# Designing a minibinder against a response regulator receiver and ANTAR domain protein

The target is a bacterial protein with a response regulator receiver domain and an ANTAR domain. Its binding site combines an exposed strand, neighbouring loops and a helical face on which hydrophobic side chains lie between charged ones.

Target sequence: MNPSLRIVVVAPDLDVANPEDEQAIRQAERSRNLRIGLLENGFNLVATLPADVFLTERIAQLQPDLIIVDAESDARDSLEHVVMATREERRPIVMFTNDDDTGHVKDAVAAGVSAYIVAGLSPERIRPILDVALARFQHEQALLQTLASTQSERDELSAELKDRKVIDRAKGLLMQRQGLSEEDAFKKMRKTAMDKGLKLADVAQRMLDVADLLA

Starting binder, 93 residues: GDFVGFIKSEDPEEFIELMDTLMGLAEEEGNDSLFDYFEAIRNLLESFEDDDDDDEEFYFVFNADEYEEIFNIIIENDDDEELLEFFLDLFQQ

The two are predicted to dock like this:
Amino acid sequence: MNPSLRIVVVAPDLDVANPEDEQAIRQAERSRNLRIGLLENGFNLVATLPADVFLTERIAQLQPDLIIVDAESDARDSLEHVVMATREERRPIVMFTNDDDTGHVKDAVAAGVSAYIVAGLSPERIRPILDVALARFQHEQALLQTLASTQSERDELSAELKDRKVIDRAKGLLMQRQGLSEEDAFKKMRKTAMDKGLKLADVAQRMLDVADLLA
Amino acid sequence: GDFVGFIKSEDPEEFIELMDTLMGLAEEEGNDSLFDYFEAIRNLLESFEDDDDDDEEFYFVFNADEYEEIFNIIIENDDDEELLEFFLDLFQQ
């Protein structure tokens, strides 16, 4: 039994549609079907919120697993608010709209929308749609994590090489100034690092810094 | 530039076949998150196949990075010119 996903719906207008406004009636019906689909599939609809300046605080307070944007003529503005509200902590975003303009779809995906759904919502399909958005988001997170770990490994190797060079230079300095063999210079540096509780590379760097000042 | 390929739900059978193939390739690479993503897409497409007269439409859109990732998987795992042509023909630009 899977735990219930916590969902926030961002919708610009929750009032009953004016009977004379055909577009508003159609939007209200889609919004109702969305809510029915969420509840019938066992999702936890935590809140329905307007896209306003308080959205960032409300999202941080509610900690949703997924955000749905249910918008029409104000879809771009609503999406901008949601993107800003999730900037510090990314979450899957699903867009429900009647806008099928390819350019707008591309802009939404570039802004971080995980699924963009145009018109016609059957309550029975809400779960497969949300599953796609979640899986896409999870894959994007996995790619980002792989990239980050690869960069971290590269940085660690670079630091190790840098440390080796510093140690070799300091060892050479000791050999030159104190007439020590390479082995004895290294032993002396190791002993100094142990005695002072320092890393070997730190001792080496300090030796080089002193030598540069006295040159 | 950004490149976005998208598929309209009107042709679910061809898309399902593509997803089955891509799932196999993702499995061969051991890429579990990619396999799960393709499987979720496949499951959504199956829901449309069972209801041919449905008015519901959606655009499924790959961003440029996703499109290139799929392209690279097809090329690297090989089977080659027919699969690649199928993929390219399926996505509009």

None of these binders has been made or assayed; all structures and binding effects are computed predictions. Each variant is built on, and compared with, the best design so far, called the template. Substitutions are always in the binder, and residues numbered 100 or above belong to the target.

## Helix 2 and the target's helical face

The first variant changes Ser33 to Thr, Leu44 to Ser and Glu57 to Asp. Ser33 hydrogen-bonds to the target's His139, Leu44 rests on Pro128, Ile129 and Val132, and Glu57 skims the target's strand. The combination is predicted to weaken binding. Thr33 keeps the hydrogen bond, but Ser44 reaches only Pro128, so lost hydrophobic cover is a plausible cause.

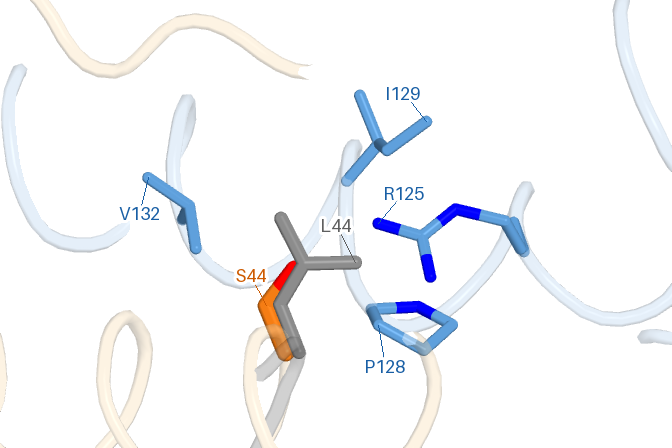
Leu44 to Ser beside Pro128, Ile129 and Val132, with the old side chain gray, the new one orange and target residues blue. Here and below, any dashes link polar atoms that lie close in one sampled model; only those that persist from model to model count as bonds in the text.

Ala40 to Met lengthens a small side chain that sits against the target's Val132. This is predicted to diminish binding sharply. No reliable bound arrangement emerges, perhaps because the helix lies too close to the target to admit methionine.

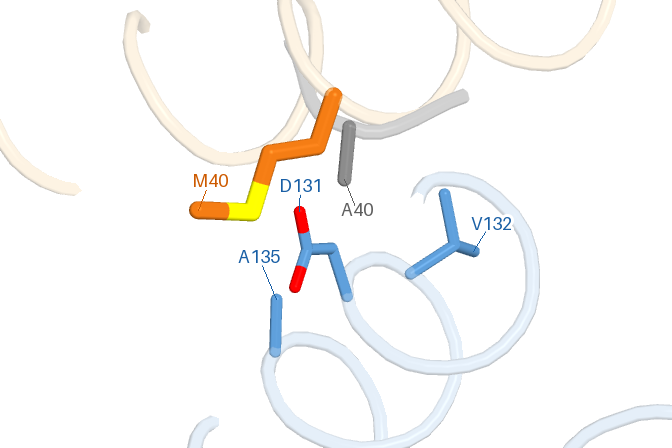
Ala40 to Met, with the target's Asp131, Val132 and Ala135.

Next, Ala40 to Val comes with Phe6 to Tyr and Glu57 to Ala. Besides the Val132 contact, these affect Phe6's packing on Thr102 and Glu57's glancing approach to the strand. The result is expected to be a much weaker binder. Tyr6 adds Lys106 and Val40 adds Asp131 and Ala135, yet the binder's Ser33 and Leu34 let go of His139. Valine may be levering the helix away, though its effect is not isolated.

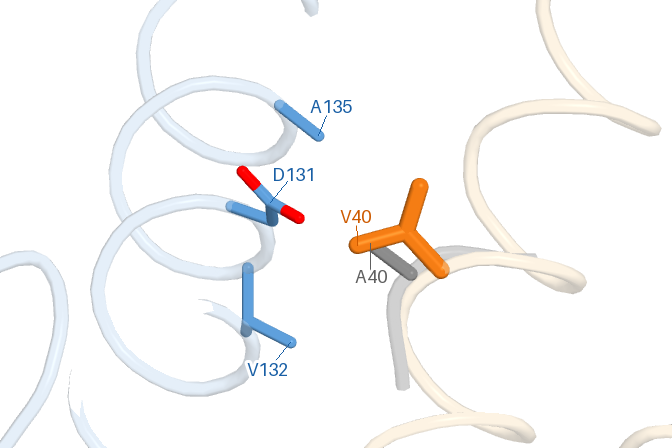
Ala40 to Val, with the target's Asp131, Val132 and Ala135.

Leu34 to Asn, Ala40 to Phe and Tyr59 to Trp replace residues that touch, respectively, His139, Val132, and Asp100 with Val118. Together they are predicted to be strongly deleterious. The complex cannot be modelled with confidence; crowding at position 40 is again a suspect, but either other change could contribute.

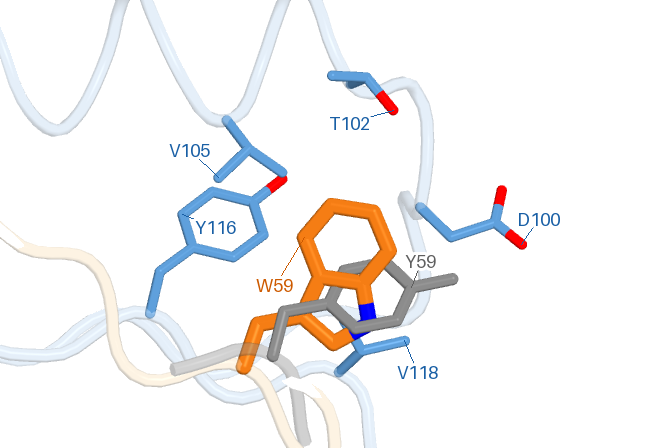
Tyr59 to Trp, with the target's Asp100, Val105, Tyr116 and Val118.

Tyr37 to Trp alters a ring that lies on the target's Ala135 and Arg136 and hydrogen-bonds to the arginine. The substitution is predicted to strengthen binding, and this variant becomes the template. Trp37 gives up the hydrogen bond but extends its packing to His139, suggesting that a broad aromatic face is worth more here than a hydroxyl.

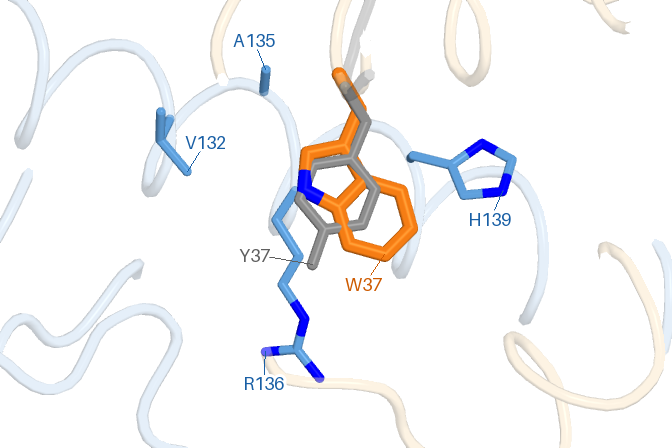
Tyr37 to Trp, with the target's Ala135, Arg136 and His139.

## Around Arg125 and Arg136

Phe48 to Leu, Asn63 to Lys and Asp65 to Pro come next. Phe48 leans on the target's Arg125, Asn63 hydrogen-bonds to Glu140, and Asp65 grazes Leu143 and Leu147. A far weaker binder is expected. The binder shifts on the target: Leu48 still meets Arg125, but Lys63 trades Glu140 for Val109 and a backbone hydrogen bond to Arg136. The two changes near the start of helix 3 may reshape that turn.

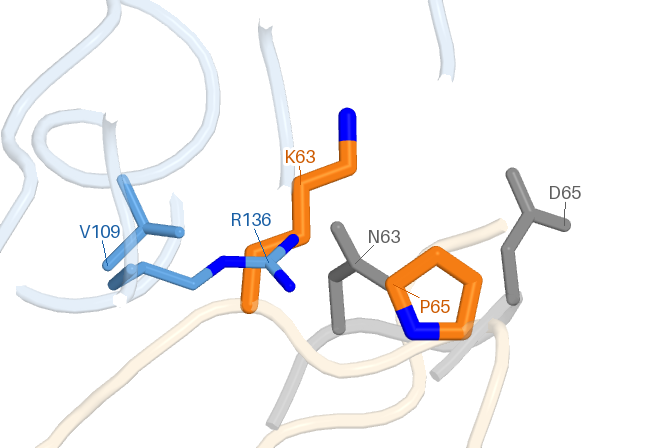
Asn63 to Lys and Asp65 to Pro near the target's Val109 and Arg136, with the old binder laid onto the new pose.

Another variant joins Ala40 to Lys, Glu57 to His and Glu66 to Gly. In the template, Ala40 touches Asp131 and Val132, Glu57 pairs its backbone with Val118, and Glu66 forms a salt bridge with Arg136. The set is predicted to weaken binding greatly. No dependable pose is found, possibly because position 40 is overfilled, or because glycine removes the bridging charge and loosens helix 3.

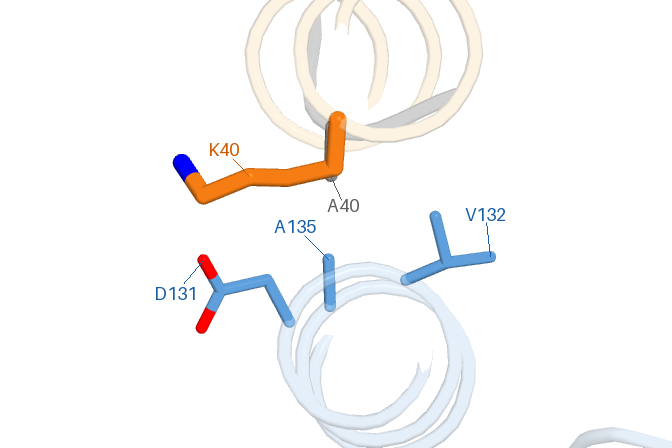
Ala40 to Lys, with the target's Asp131, Val132 and Ala135.

Leu44 to Phe, Glu56 to Asp and Glu57 to Ile involve the hydrophobic contact around Ile129, Glu56's salt bridge to Arg125, and the backbone pairing with Val118. Their net effect is predicted to be neutral, and the template stands. Phe44 holds Pro128 and Ile129 but not Val132, Asp56 keeps the bridge, and Ile57 keeps the pairing while removing a negative charge near Asp100. Small gains and losses may cancel.

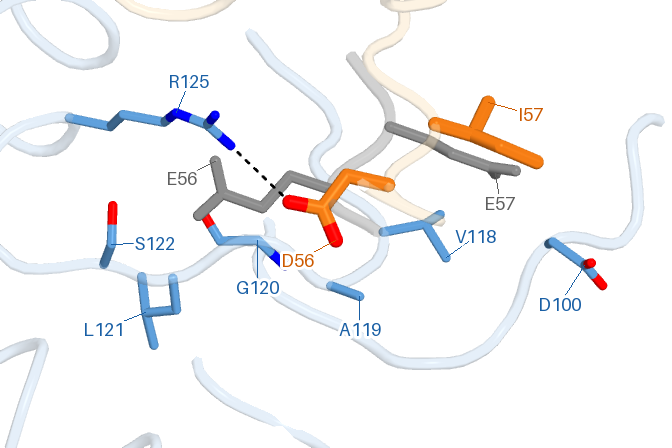
Glu56 to Asp and Glu57 to Ile, with the target's Asp100, Val118, Ala119 and Arg125.

Ser47 to Asp changes a residue that hydrogen-bonds to the target's Arg125 through both side chain and backbone. It is predicted to be deleterious. Despite its complementary charge, Asp47 hardly reaches the arginine, and the binder's pairing with Val118 also lapses. Serine's compact hydrogen-bonding geometry seems to matter more than charge.

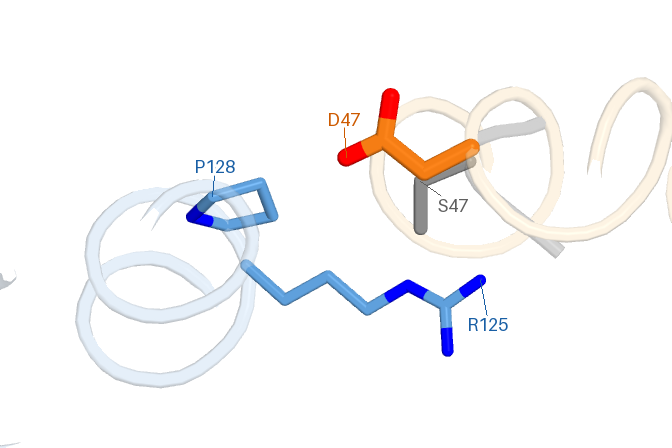
Ser47 to Asp, with the target's Arg125 and Pro128.

## Strand 2 and its flanks

Glu56 to Met, Val61 to Ile and Phe62 to Tyr are made together. Glu56 touches Gly120 and bridges to Arg125, Val61 contacts Val109 and Arg136, and Phe62 only brushes Arg136. This trio is predicted to boost binding, and all three pass into the new template. Met56 loses the salt bridge but lies across Ile117, Gly120, Arg125 and Ile129, while Ile61 adds Val113, Ser114 and Ala115. Tyr62 stays peripheral. Fuller hydrophobic packing is the likely reason, though the credit cannot be divided.

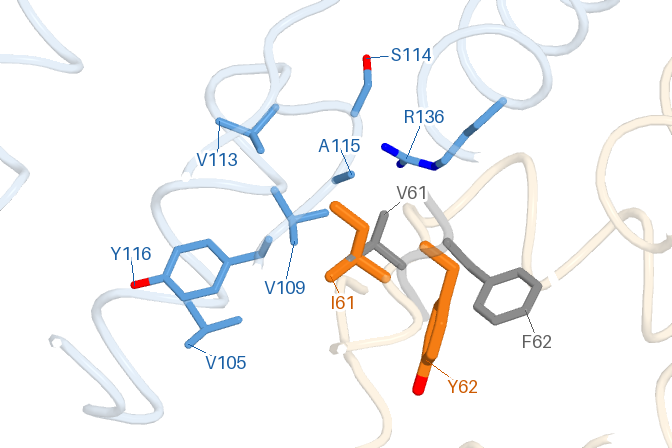
Val61 to Ile and Phe62 to Tyr, with the target's Val109, Val113, Ser114, Ala115 and Arg136.

Trp37 to Tyr is then combined with Glu57 to Lys and Tyr59 to Phe. Trp37 spans Ala135, Arg136 and His139, Glu57 pairs with Val118, and Tyr59 covers Val105, Tyr116 and Val118 while pairing its backbone with Tyr116. This is expected to be a weaker binder. Lys57 gains a salt bridge to Asp100, but Tyr37 misses His139 and Phe59 lacks the backbone bond. The result fits the earlier preference for tryptophan.

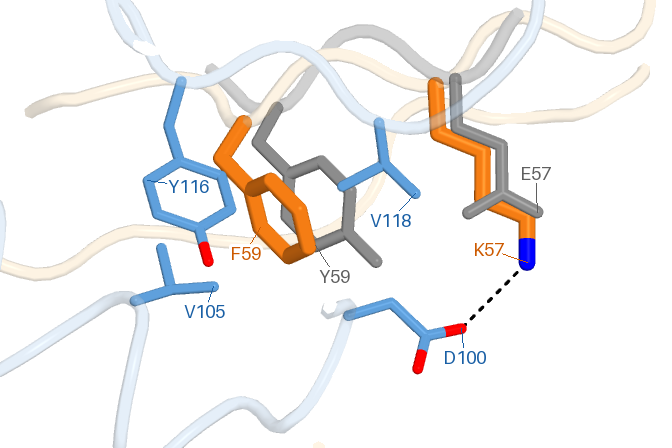
Tyr59 to Phe and Glu57 to Lys, with the target's Asp100, Val105, Tyr116 and Val118.

Tyr62 to Ala removes a ring with only fleeting contact to the target's Val109 and Arg136. Binding is predicted to be essentially unchanged, and the template keeps Tyr62. Ala62 is similarly marginal, and although a few nearby contacts lapse, this side chain appears to contribute little.

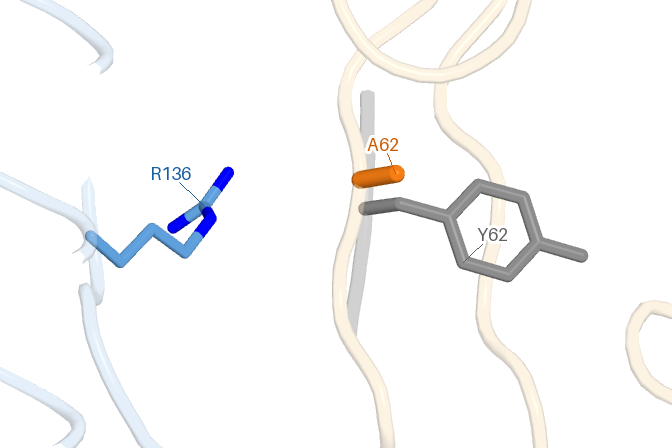
Tyr62 to Ala, with the target's Arg136.

## Helix 3 and the region around His139

Glu69 to Asn shortens and neutralizes a residue that hydrogen-bonds to the target's His139 and lies against Leu143. The change is predicted to be highly deleterious. Asn69 makes no lasting contact, and the binder's Leu34 loses its backbone bond to His139. Glutamate's reach, and perhaps its charge, seems to secure this end of the interface.

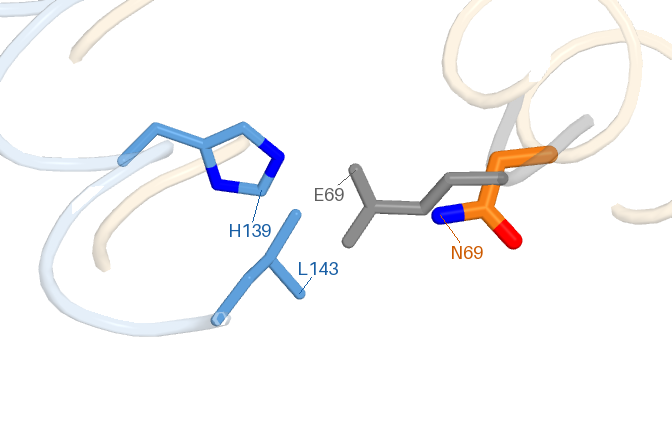
Glu69 to Asn, with the target's His139 and Leu143.

Phe48 to Met, Phe58 to Leu and Glu66 to Asp affect packing on Arg125, packing on Ile117 and Val132, and the Arg136 salt bridge, respectively. They are predicted to diminish binding substantially. Met48 and Asp66 keep their arginine partners, whereas Leu58 leaves Val132 and scarcely meets Ile117. An underfilled hydrophobic centre is one possible explanation.

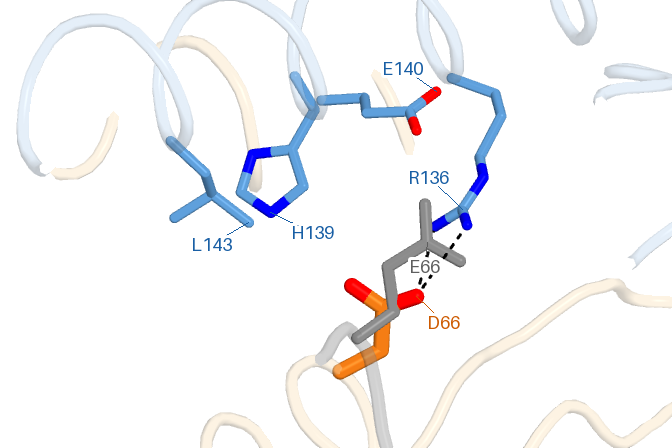
Glu66 to Asp, with the target's Arg136, His139, Glu140 and Leu143.

Phe6 to Leu, Trp37 to Glu and Glu66 to Gln replace the ring on Thr102, Val105 and Lys106, the ring spanning Ala135 to His139, and the acid paired with Arg136. The variant is predicted to weaken binding. Leu6 disengages, Gln66 touches Leu143, and Glu37 takes over the salt bridge but misses His139. Relocating the charge apparently does not repay the lost aromatic surface.

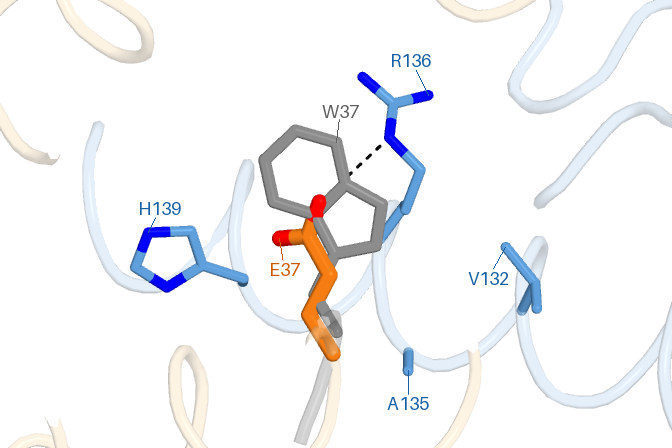
Trp37 to Glu, with the target's Ala135, Arg136 and His139.

Asn63 to Ile changes a loop residue that now only skirts the target's Val109, Arg136 and Glu140. A much weaker binder is expected. Ile63 finds no steady partner, the pose moves, and the binder's Phe6 leaves Thr102 and Val105. Asn63's own contacts cannot explain this; it may instead shape the turn into helix 3, consistent with the shift in the Lys63 variant.

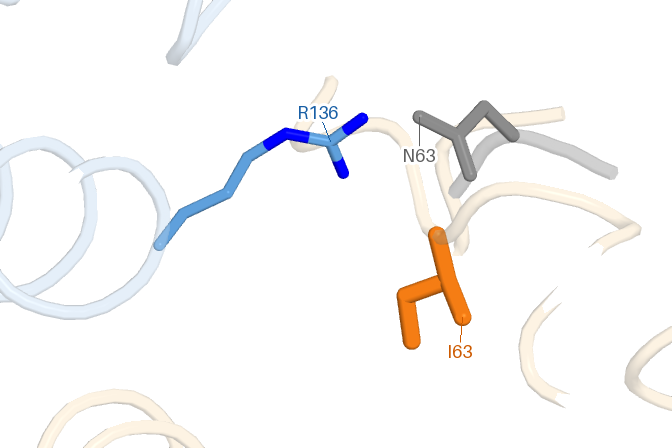
Asn63 to Ile near the target's Arg136, with the old binder laid onto the new pose.

Leu34 to Tyr enlarges a residue that both packs against the target's His139 and hydrogen-bonds to it through the backbone. This is predicted to weaken binding severely. Tyr34 retains the packing without the bond, and distant contacts, including Leu44 with Ile129, disappear. The ring may disturb how helix 2 is seated.

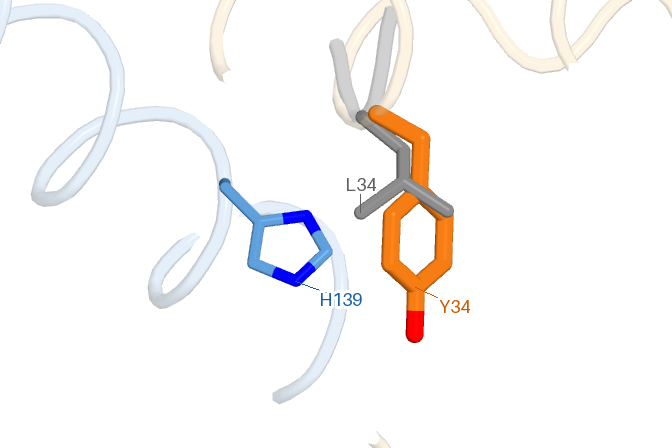
Leu34 to Tyr, with the target's His139.

## The assembled interface

The best design carries Tyr37 to Trp, Glu56 to Met, Val61 to Ile and Phe62 to Tyr. It is expected to be a much stronger binder than the starting design, and its interface is modelled with confidence.

Final sequence: GDFVGFIKSEDPEEFIELMDTLMGLAEEEGNDSLFDWFEAIRNLLESFEDDDDDDMEFYFIYNADEYEEIFNIIIENDDDEELLEFFLDLFQQ

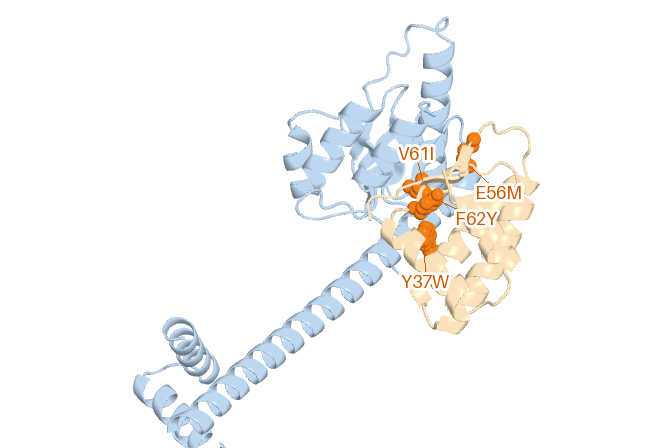
The whole final complex, with the target pale blue, the binder pale orange and side chains that differ from the start as orange spheres.

The predictions favor a continuous hydrophobic surface over the target's strand and helical face. On binder helix 2, that means tryptophan at 37, leucine at 34, a sizeable nonpolar residue at 44 and alanine at 40. Along strand 2, they favor backbone pairing with the target's Tyr116 and Val118, supported by Met56, Phe58, Tyr59 and Ile61, although these side chains were only varied in combinations. Position 62 appears tolerant.

At the margins, the predictions favor keeping Ser47 against the target's Arg125, Glu69 against His139 and Asn63 in the turn, and probably Glu66 against Arg136. They argue against enlarging position 40, placing tyrosine at 34, shortening Glu69 to asparagine, or adding a charge at the expense of packing or hydrogen bonds simply because an opposite charge lies nearby.